Client: What is the target, and where does the binder sit?

Consultant: It is a YbaK/proline--tRNA ligase associated domain protein from Thomasclavelia ramosa. The site consists of a strand, nearby helical surfaces and adjoining loops. Every structure and outcome we discuss is computed rather than measured.

Client: The target sequence is: MDIYKFLTQLGIDYQKINHQSVSTVEEAMFINEQIDGVACKNLFLKSSDKQFFIYMMTVERRADLKYIAKQIGSKRLSFASDEELVELLKLIPGSVTPLGIINDNKRVKILIDRELRAQRLLIHPNINTATISITYDDLLLFINACGNEYLII

The starting design, a 93-residue minibinder, is: MKVRDRRRRAKAMKDVRFKFTDDELEIKLELELEFLGPEYEVEFVSPRNPGESKAEKRRRLLRQARKIIRRFERAEKRLEKKGGSDFFEFLLD

The predicted pose of the binder on its target:
Amino acid sequence: MDIYKFLTQLGIDYQKINHQSVSTVEEAMFINEQIDGVACKNLFLKSSDKQFFIYMMTVERRADLKYIAKQIGSKRLSFASDEELVELLKLIPGSVTPLGIINDNKRVKILIDRELRAQRLLIHPNINTATISITYDDLLLFINACGNEYLII
Amino acid sequence: MKVRDRRRRAKAMKDVRFKFTDDELEIKLELELEFLGPEYEVEFVSPRNPGESKAEKRRRLLRQARKIIRRFERAEKRLEKKGGSDFFEFLLD
Repeated sequence: MDIYKFLTQLGIDYQKINHQSVSTVEEAMFINEQIDGVACKNLFLKSSDKQFFIYMMTVERRADLKYIAKQIGSKRLSFASDEELVELLKLIPGSVTPLGIINDNKRVKILIDRELRAQRLLIHPNINTATISITYDDLLLFINACGNEYLII
Repeated sequence: MKVRDRRRRAKAMKDVRFKFTDDELEIKLELELEFLGPEYEVEFVSPRNPGESKAEKRRRLLRQARKIIRRFERAEKRLEKKGGSDFFEFLLD
């Protein structure tokens, strides 16, 4: 599915910056400073009973998987494998983005840190040589259009 | 000419294109920077919205584009003031 056509068919405004593949945190920070929005970290997680999640948070925080599991009433969480990432989301290993659910059969639930509310969010459009900026509300619109569930935590 | 060369080092190159379709307005910028290095391409895409005229949307997207161009120009000027140091070293400041 063409992610850009999907976004515009939903009426979603976006800004996009094409850049070389970034190899350091410093290069990524420079890109993120030039375009409007907050940089996001995306963790691909699974529960011990094989539920799958993408947890979105700001890059400054460290994830607490026990806290997250408690907040959503889930069994123990761990990181999902690269093979699971490719199978469910068709993403290159090491590249997690909520926009990958365009390729999912409604299996992955999106968990959104409440700090991201009301912000513009910087995320990769399923490749690491571009960064897009969309609003939090438009991210929710995208998730709903895909039919995946989400929770704000 | 030295005056011309100094001005070109401080300027971001840009090419602005507009694309209108029934469904969206798109502005595309191509930026090439002397000191910051890698070529950047920035796009602003907004689906058509009955509550906003074509002229209003164009003006809004151009304001966004100008803001981003100025950010790149400020970063370029900062690197130029440091004598054109390595881009990696510039980022560590």

How do they meet?

Consultant: In the model, the binder's third strand pairs with the target strand running from Y14 to N18. The binder's second and third helices lie against the target surface around F30, Q34 and I35.

Client: Does binding get worse or better with a candidate carrying E41Y, F44R, K67M and R71S?

Consultant: Much worse, the prediction says, and no reliable binding pose emerges. On the binder's third strand, E41 hydrogen-bonds to target N18 and F44 rests against target Q15. On its second helix, K67 and R71 both form salt bridges with target D36. Methionine and serine cannot supply that charge, though the strand substitutions may matter as much.

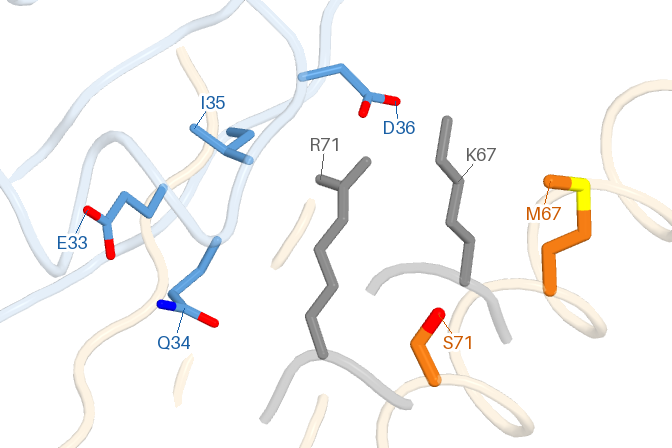
R71S and K67M laid onto the parent pose near target E33, Q34, I35 and D36, with old side chains gray, new ones orange and target residues blue. Throughout, dashed lines are the polar contacts of just the one model drawn; only those that persist from model to model count as bonds in the text.

Client: What's the verdict on E41D with F44E?

Consultant: Unfavourable, with far weaker predicted binding and no dependable pose. Aspartate shortens the side chain facing target N18, while glutamate replaces the ring against target Q15 with a charge. Both form strands less readily than the residues they replace, which may undermine the pairing.

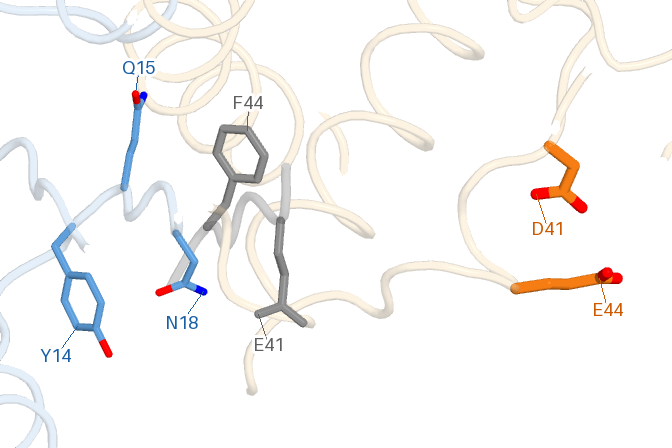
E41D and F44E laid onto the parent pose beside target Y14, Q15 and N18.

Client: Would E24Y with L92H be considered affinity-maturing?

Consultant: No, predicted affinity stays about flat. Binder E24, in a loop, has no lasting contact, whereas tyrosine there reaches target T8. In the third helix, L92 lies against target E26, which histidine only grazes. The gain and loss may cancel, or both may be minor. The starting design remains the parent sequence.

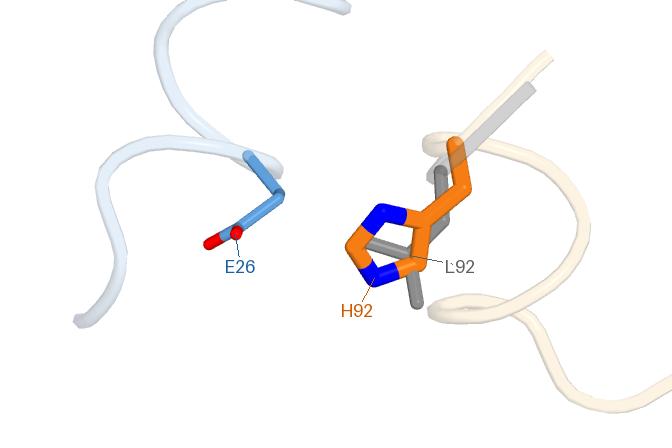
L92H beside target E26.

Client: If the parent sequence acquires I68H and F72L, which way does binding move?

Consultant: Sharply downward in the prediction, with no convincing pose. Both sit on the binder's second helix, where I68 contacts target I35 and F72 nestles among target I17, F30 and Q34. Leucine may underfill that largely hydrophobic space, and histidine may fit poorly next door.

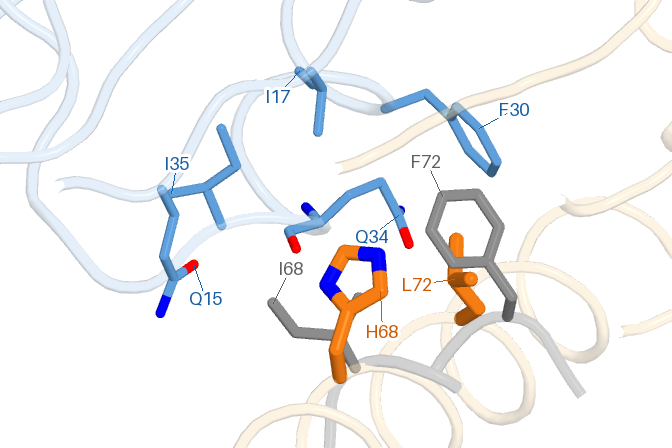
F72L and I68H with target Q15, I17, F30, Q34 and I35.

Client: Is binding worse or better with F72Y and L91E?

Consultant: Far worse, as modelled, and the binder finds no clear placement. Tyrosine adds a hydroxyl to the ring beside target I17 and F30. Binder L91, on the third helix, touches target E26, E27 and F30, so glutamate there plausibly meets repulsion from the two acids. Either substitution could be responsible.

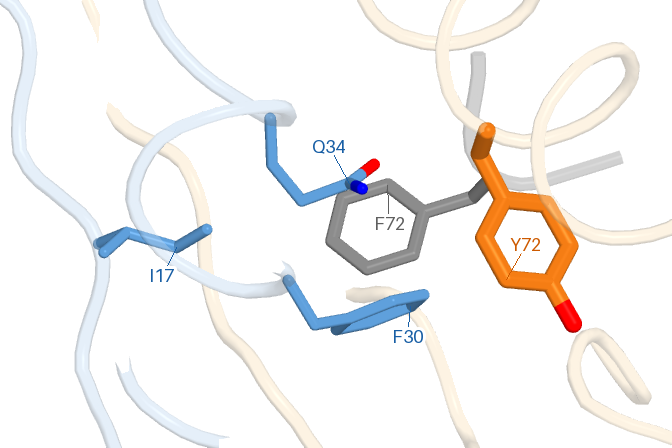
F72Y among target I17, F30 and Q34.

Client: What's the verdict on E41Q, P47K, I68M and L91R?

Consultant: Strongly unfavourable for predicted binding, with no trustworthy pose. Binder P47 ends the third strand, fitting against target T8, G11, I12 and D13, and lysine is long and flexible by comparison. The other substitutions alter the binder's contacts with target N18, I35 and the acidic E26 and E27. Arginine might seem suited to those acids, but it does not rescue this combination.

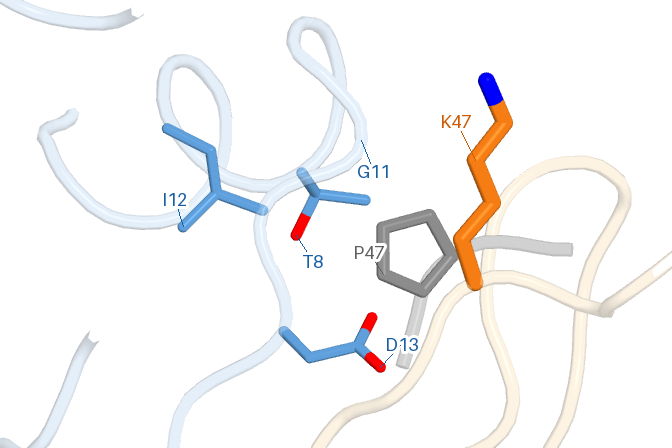
P47K beside target T8, G11, I12 and D13.

Client: Would L36V, F44N, R60K and I68Y mature affinity?

Consultant: No, they are predicted to erode it severely, leaving the pose uncertain. Valine shortens a loop residue that touches target F30, asparagine removes the ring against target Q15, and tyrosine adds bulk beside target I35. Binder R60 only brushes target D13, and lysine keeps its charge, so I suspect the other substitutions more.

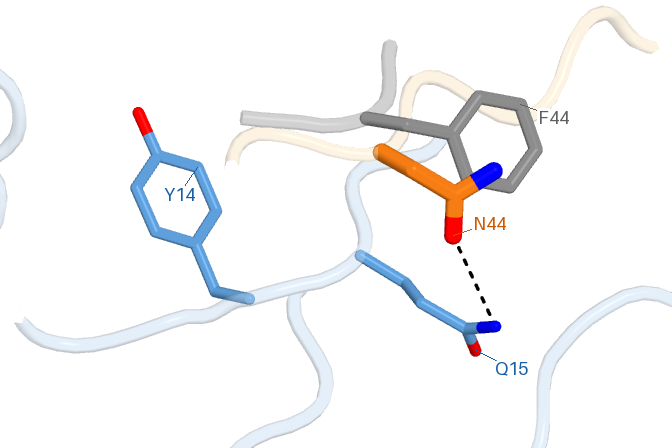
F44N beside target Y14 and Q15.

Client: Suppose the parent sequence takes E41D, F44H, Q64I and R71A. Where does binding go?

Consultant: Steeply downward, by the computation, without a credible pose. Alanine gives up binder R71's salt bridge to target D36 and its hydrogen bond to the Q34 backbone. Binder Q64 scarcely reaches target Q15, so it has little contact to lose. Positions 41 and 44 again change together along the paired strand, so their effects remain entangled.

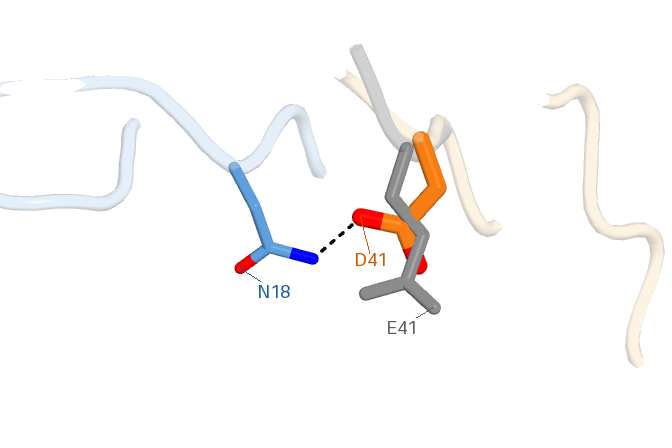
E41D beside target N18.

Client: Does binding get worse or better with Y40R and L91M?

Consultant: Much worse, most likely, as the model settles on no firm pose. Binder Y40, on the third strand, and L91 both lie against target F30. Methionine is a fairly mild replacement, while arginine trades an aromatic ring for a charge. Disrupted packing around F30 is a reasonable inference.

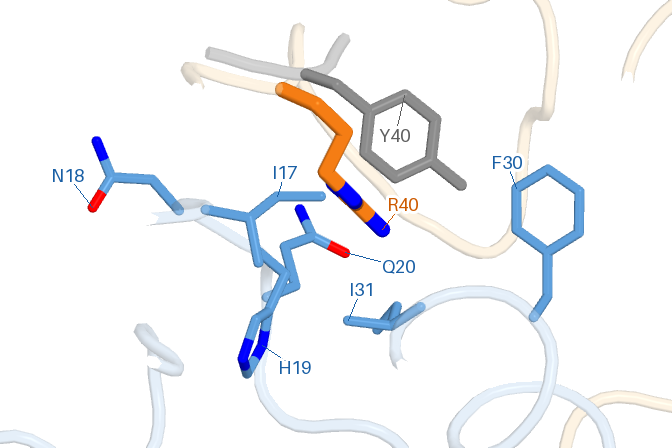
Y40R with target I17, N18, H19, Q20, F30 and I31.

Client: What's the verdict on R17I with P47A?

Consultant: Unfavourable, with much weaker binding expected. Binder position 17, on the first strand, makes no steady target contact with either side chain. Alanine at 47 still touches target T8 and G11 and gains a backbone hydrogen bond to D13, but loses proline's packing against I12 and D13. That fit may matter more than the new bond, although R17I could affect the binder's fold.

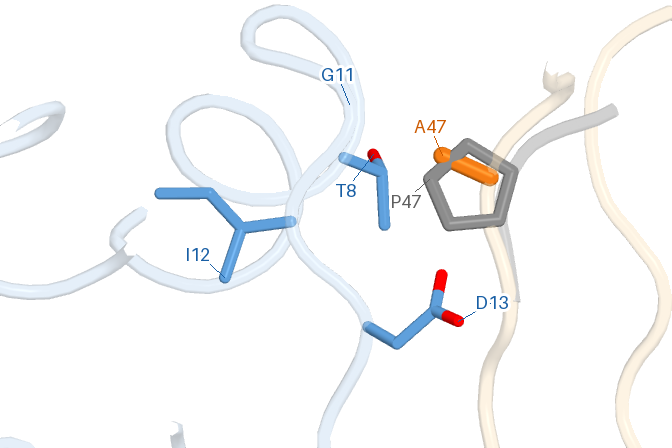
P47A beside target T8, G11, I12 and D13.

Client: Would E41S with F72W count as affinity-maturing?

Consultant: Yes, predicted affinity improves, and this candidate becomes the parent sequence. Binder S41 keeps the hydrogen bonds to target N18, so they do not require a charge. W72 hydrogen-bonds to target Q34, as tryptophan's ring NH allows, in place of phenylalanine's packing on I17, F30 and Q34. Elsewhere, binder E26 gains a hydrogen bond to target T8, while binder R71 lets go of Q34. With contacts shifting both ways, neither substitution can take sole credit.

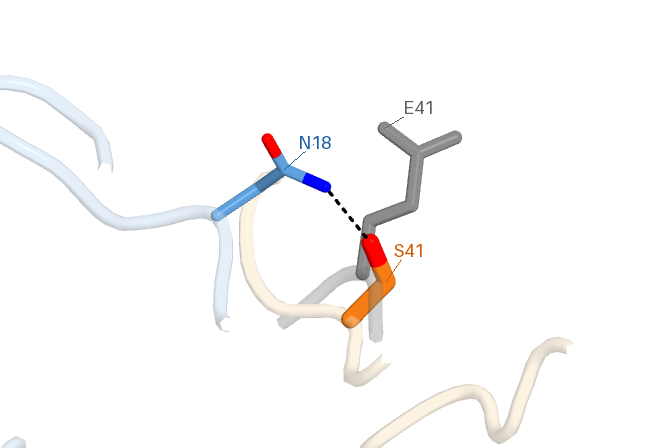
E41S beside target N18.

Client: If that parent sequence acquires S41E, V42L, I68S and W72F, which direction does binding move?

Consultant: Upward, the prediction says, so this becomes the parent sequence. Positions 41 and 72 return to their starting residues. Binder E41 adds a backbone hydrogen bond with target N18, and F72 packs against target F30 and Q34. On the strand, valine at 42 touches only target I17, while the longer leucine also reaches I35. On the helix, serine at 68 exchanges isoleucine's packing against target Q34 and I35 for a hydrogen bond to the Q34 backbone. Leucine may be taking over the hydrophobic contact as serine supplies a polar one, but neither is tested alone.

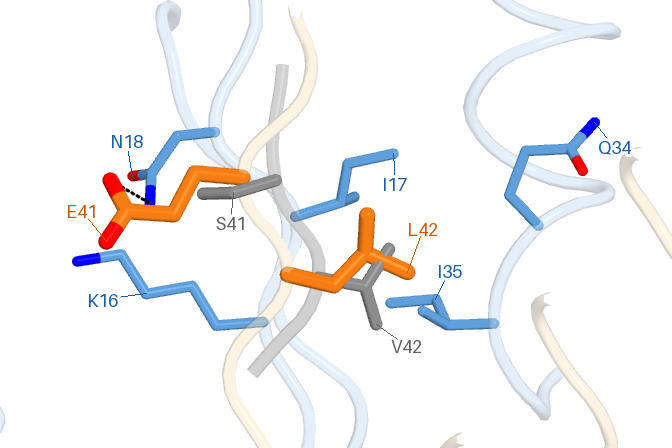
S41E and V42L with target K16, I17, N18, Q34 and I35.

Client: Is binding worse or better with P47F and L92V?

Consultant: Far worse, according to the model. Binder F47 touches target T8, G11 and I12, with a backbone hydrogen bond to D13 replacing proline's packing there. The shorter V92 loses hold of target E26, and binder E41 drops a backbone hydrogen bond to N18. The interface appears to loosen in several places.

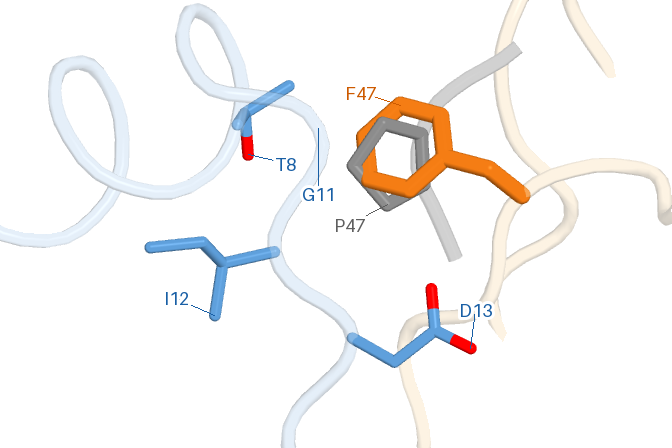
P47F beside target T8, G11, I12 and D13.

Client: What's the verdict on S46A with P47F?

Consultant: Very unfavourable for predicted binding. Binder S46 hydrogen-bonds to target D13, whereas alanine, lacking the hydroxyl, merely touches it. F47 again trades packing on D13 for a backbone bond. Binder E26 also loses target T8, and binder F35 loses target F30, which suggests a wider shift in the fit.

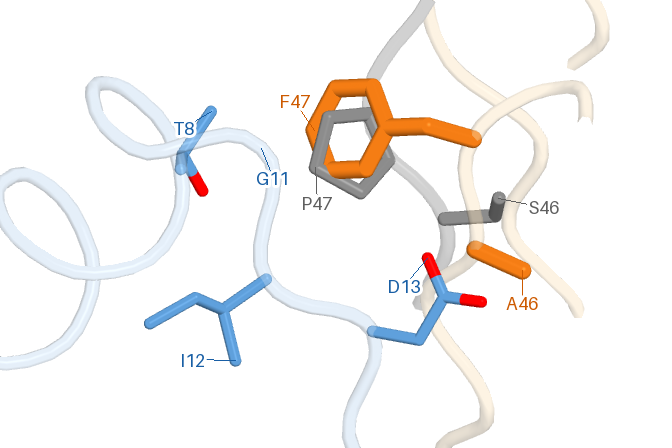
P47F and S46A beside target T8, G11, I12 and D13.

Client: Would L25D, E43H, R60K and L91I be affinity-maturing?

Consultant: No, computed affinity falls sharply. Histidine at binder position 43 keeps the backbone pairing with target K16 but loses glutamate's salt bridge and packing, a plausible cost. K60 preserves the salt bridge that R60 now makes with target D13, and loop position 25 only skims target T8 either way. I91 touches target F30 instead of E26, while binder Y40 slides from target I17 and F30 to H19 and Q20.

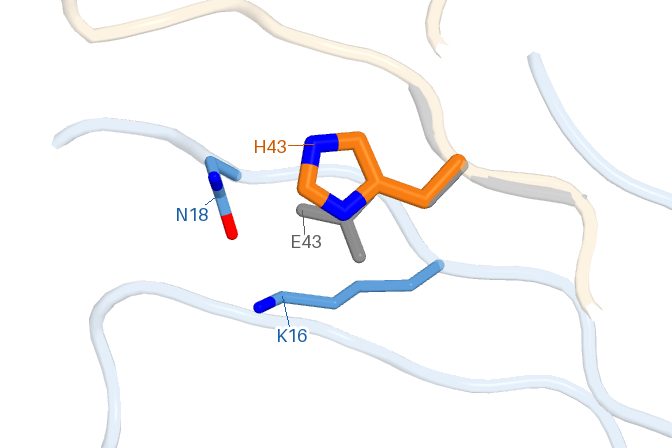
E43H beside target K16 and N18.

Client: If the parent sequence gains R17I and P47F, where does binding head?

Consultant: A long way downward, as predicted. Binder position 17 still makes no steady contact, and F47 again swaps packing on target D13 for a backbone bond. The target's T8 loses binder E26, and its F30 loses binder F35. Since smaller and larger replacements at 47 both accompany losses, proline's rigid shape probably matters, although it is never replaced alone.

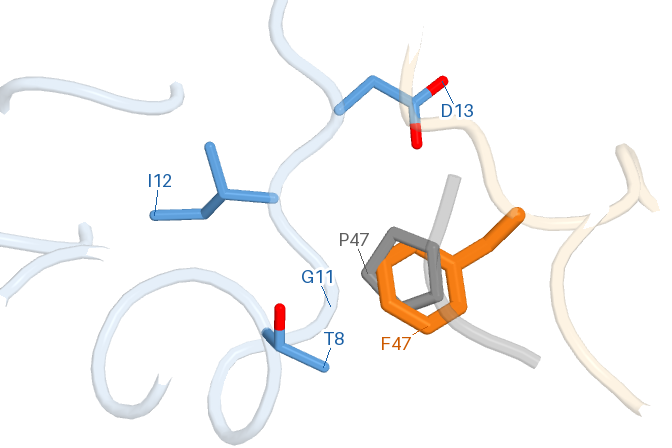
P47F with target T8, G11, I12 and D13.

Client: Does binding get worse or better with L42F, F44L, S46A and L91M?

Consultant: Much worse in the prediction, with no reliable pose. Phenylalanine at binder position 42 may crowd target I17 and I35. Leucine at 44 removes the ring against target Q15, alanine removes the hydroxyl that bonds to target D13, and methionine alters the contact with target E26. Their shares cannot be separated.

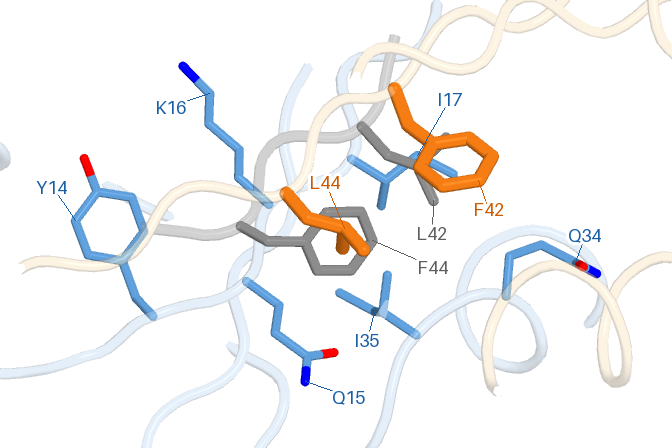
L42F and F44L laid onto the parent pose with target Y14, Q15, K16, I17, Q34 and I35.

Client: Which design comes out best overall?

Consultant: The candidate made with S41E, V42L, I68S and W72F. It differs from the start only by V42L and I68S, yet its predicted binding is far better and its modelled interface is confident.

Its sequence is: MKVRDRRRRAKAMKDVRFKFTDDELEIKLELELEFLGPEYELEFVSPRNPGESKAEKRRRLLRQARKSIRRFERAEKRLEKKGGSDFFEFLLD

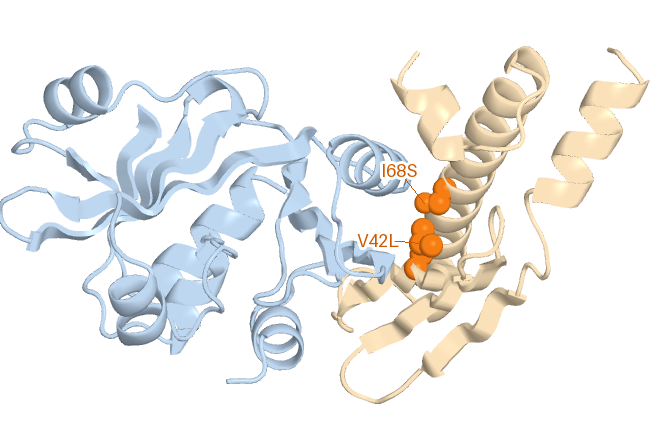
The final complex, with the target pale blue, the binder pale orange and side chains that differ from the start as orange spheres.

Client: So what does this target want from a binder?

Consultant: The predictions favour a binder strand that pairs through positions 41, 43 and 45 with target N18, K16 and Y14. Along it, they favour glutamate or serine at 41, glutamate at 43 for K16, phenylalanine at 44 against Q15, serine at 46 for D13, and proline at 47 against the adjoining loop.

They also favour hydrophobic cover for target I17, F30 and I35, from binder Y40, L42 and an aromatic residue at 72, with L42 accompanied by a small hydrogen-bonding serine at 68. Around that patch, binder R60 meets target D13, K67 and R71 meet D36, and R78 meets E33, while L91 rests against target E26.

The predictions argue against replacing binder P47, F44 or L91, putting charges into the packing around target F30, or removing salt-bridge partners. Those warnings come from combined substitutions, so each is an inference about the individual position.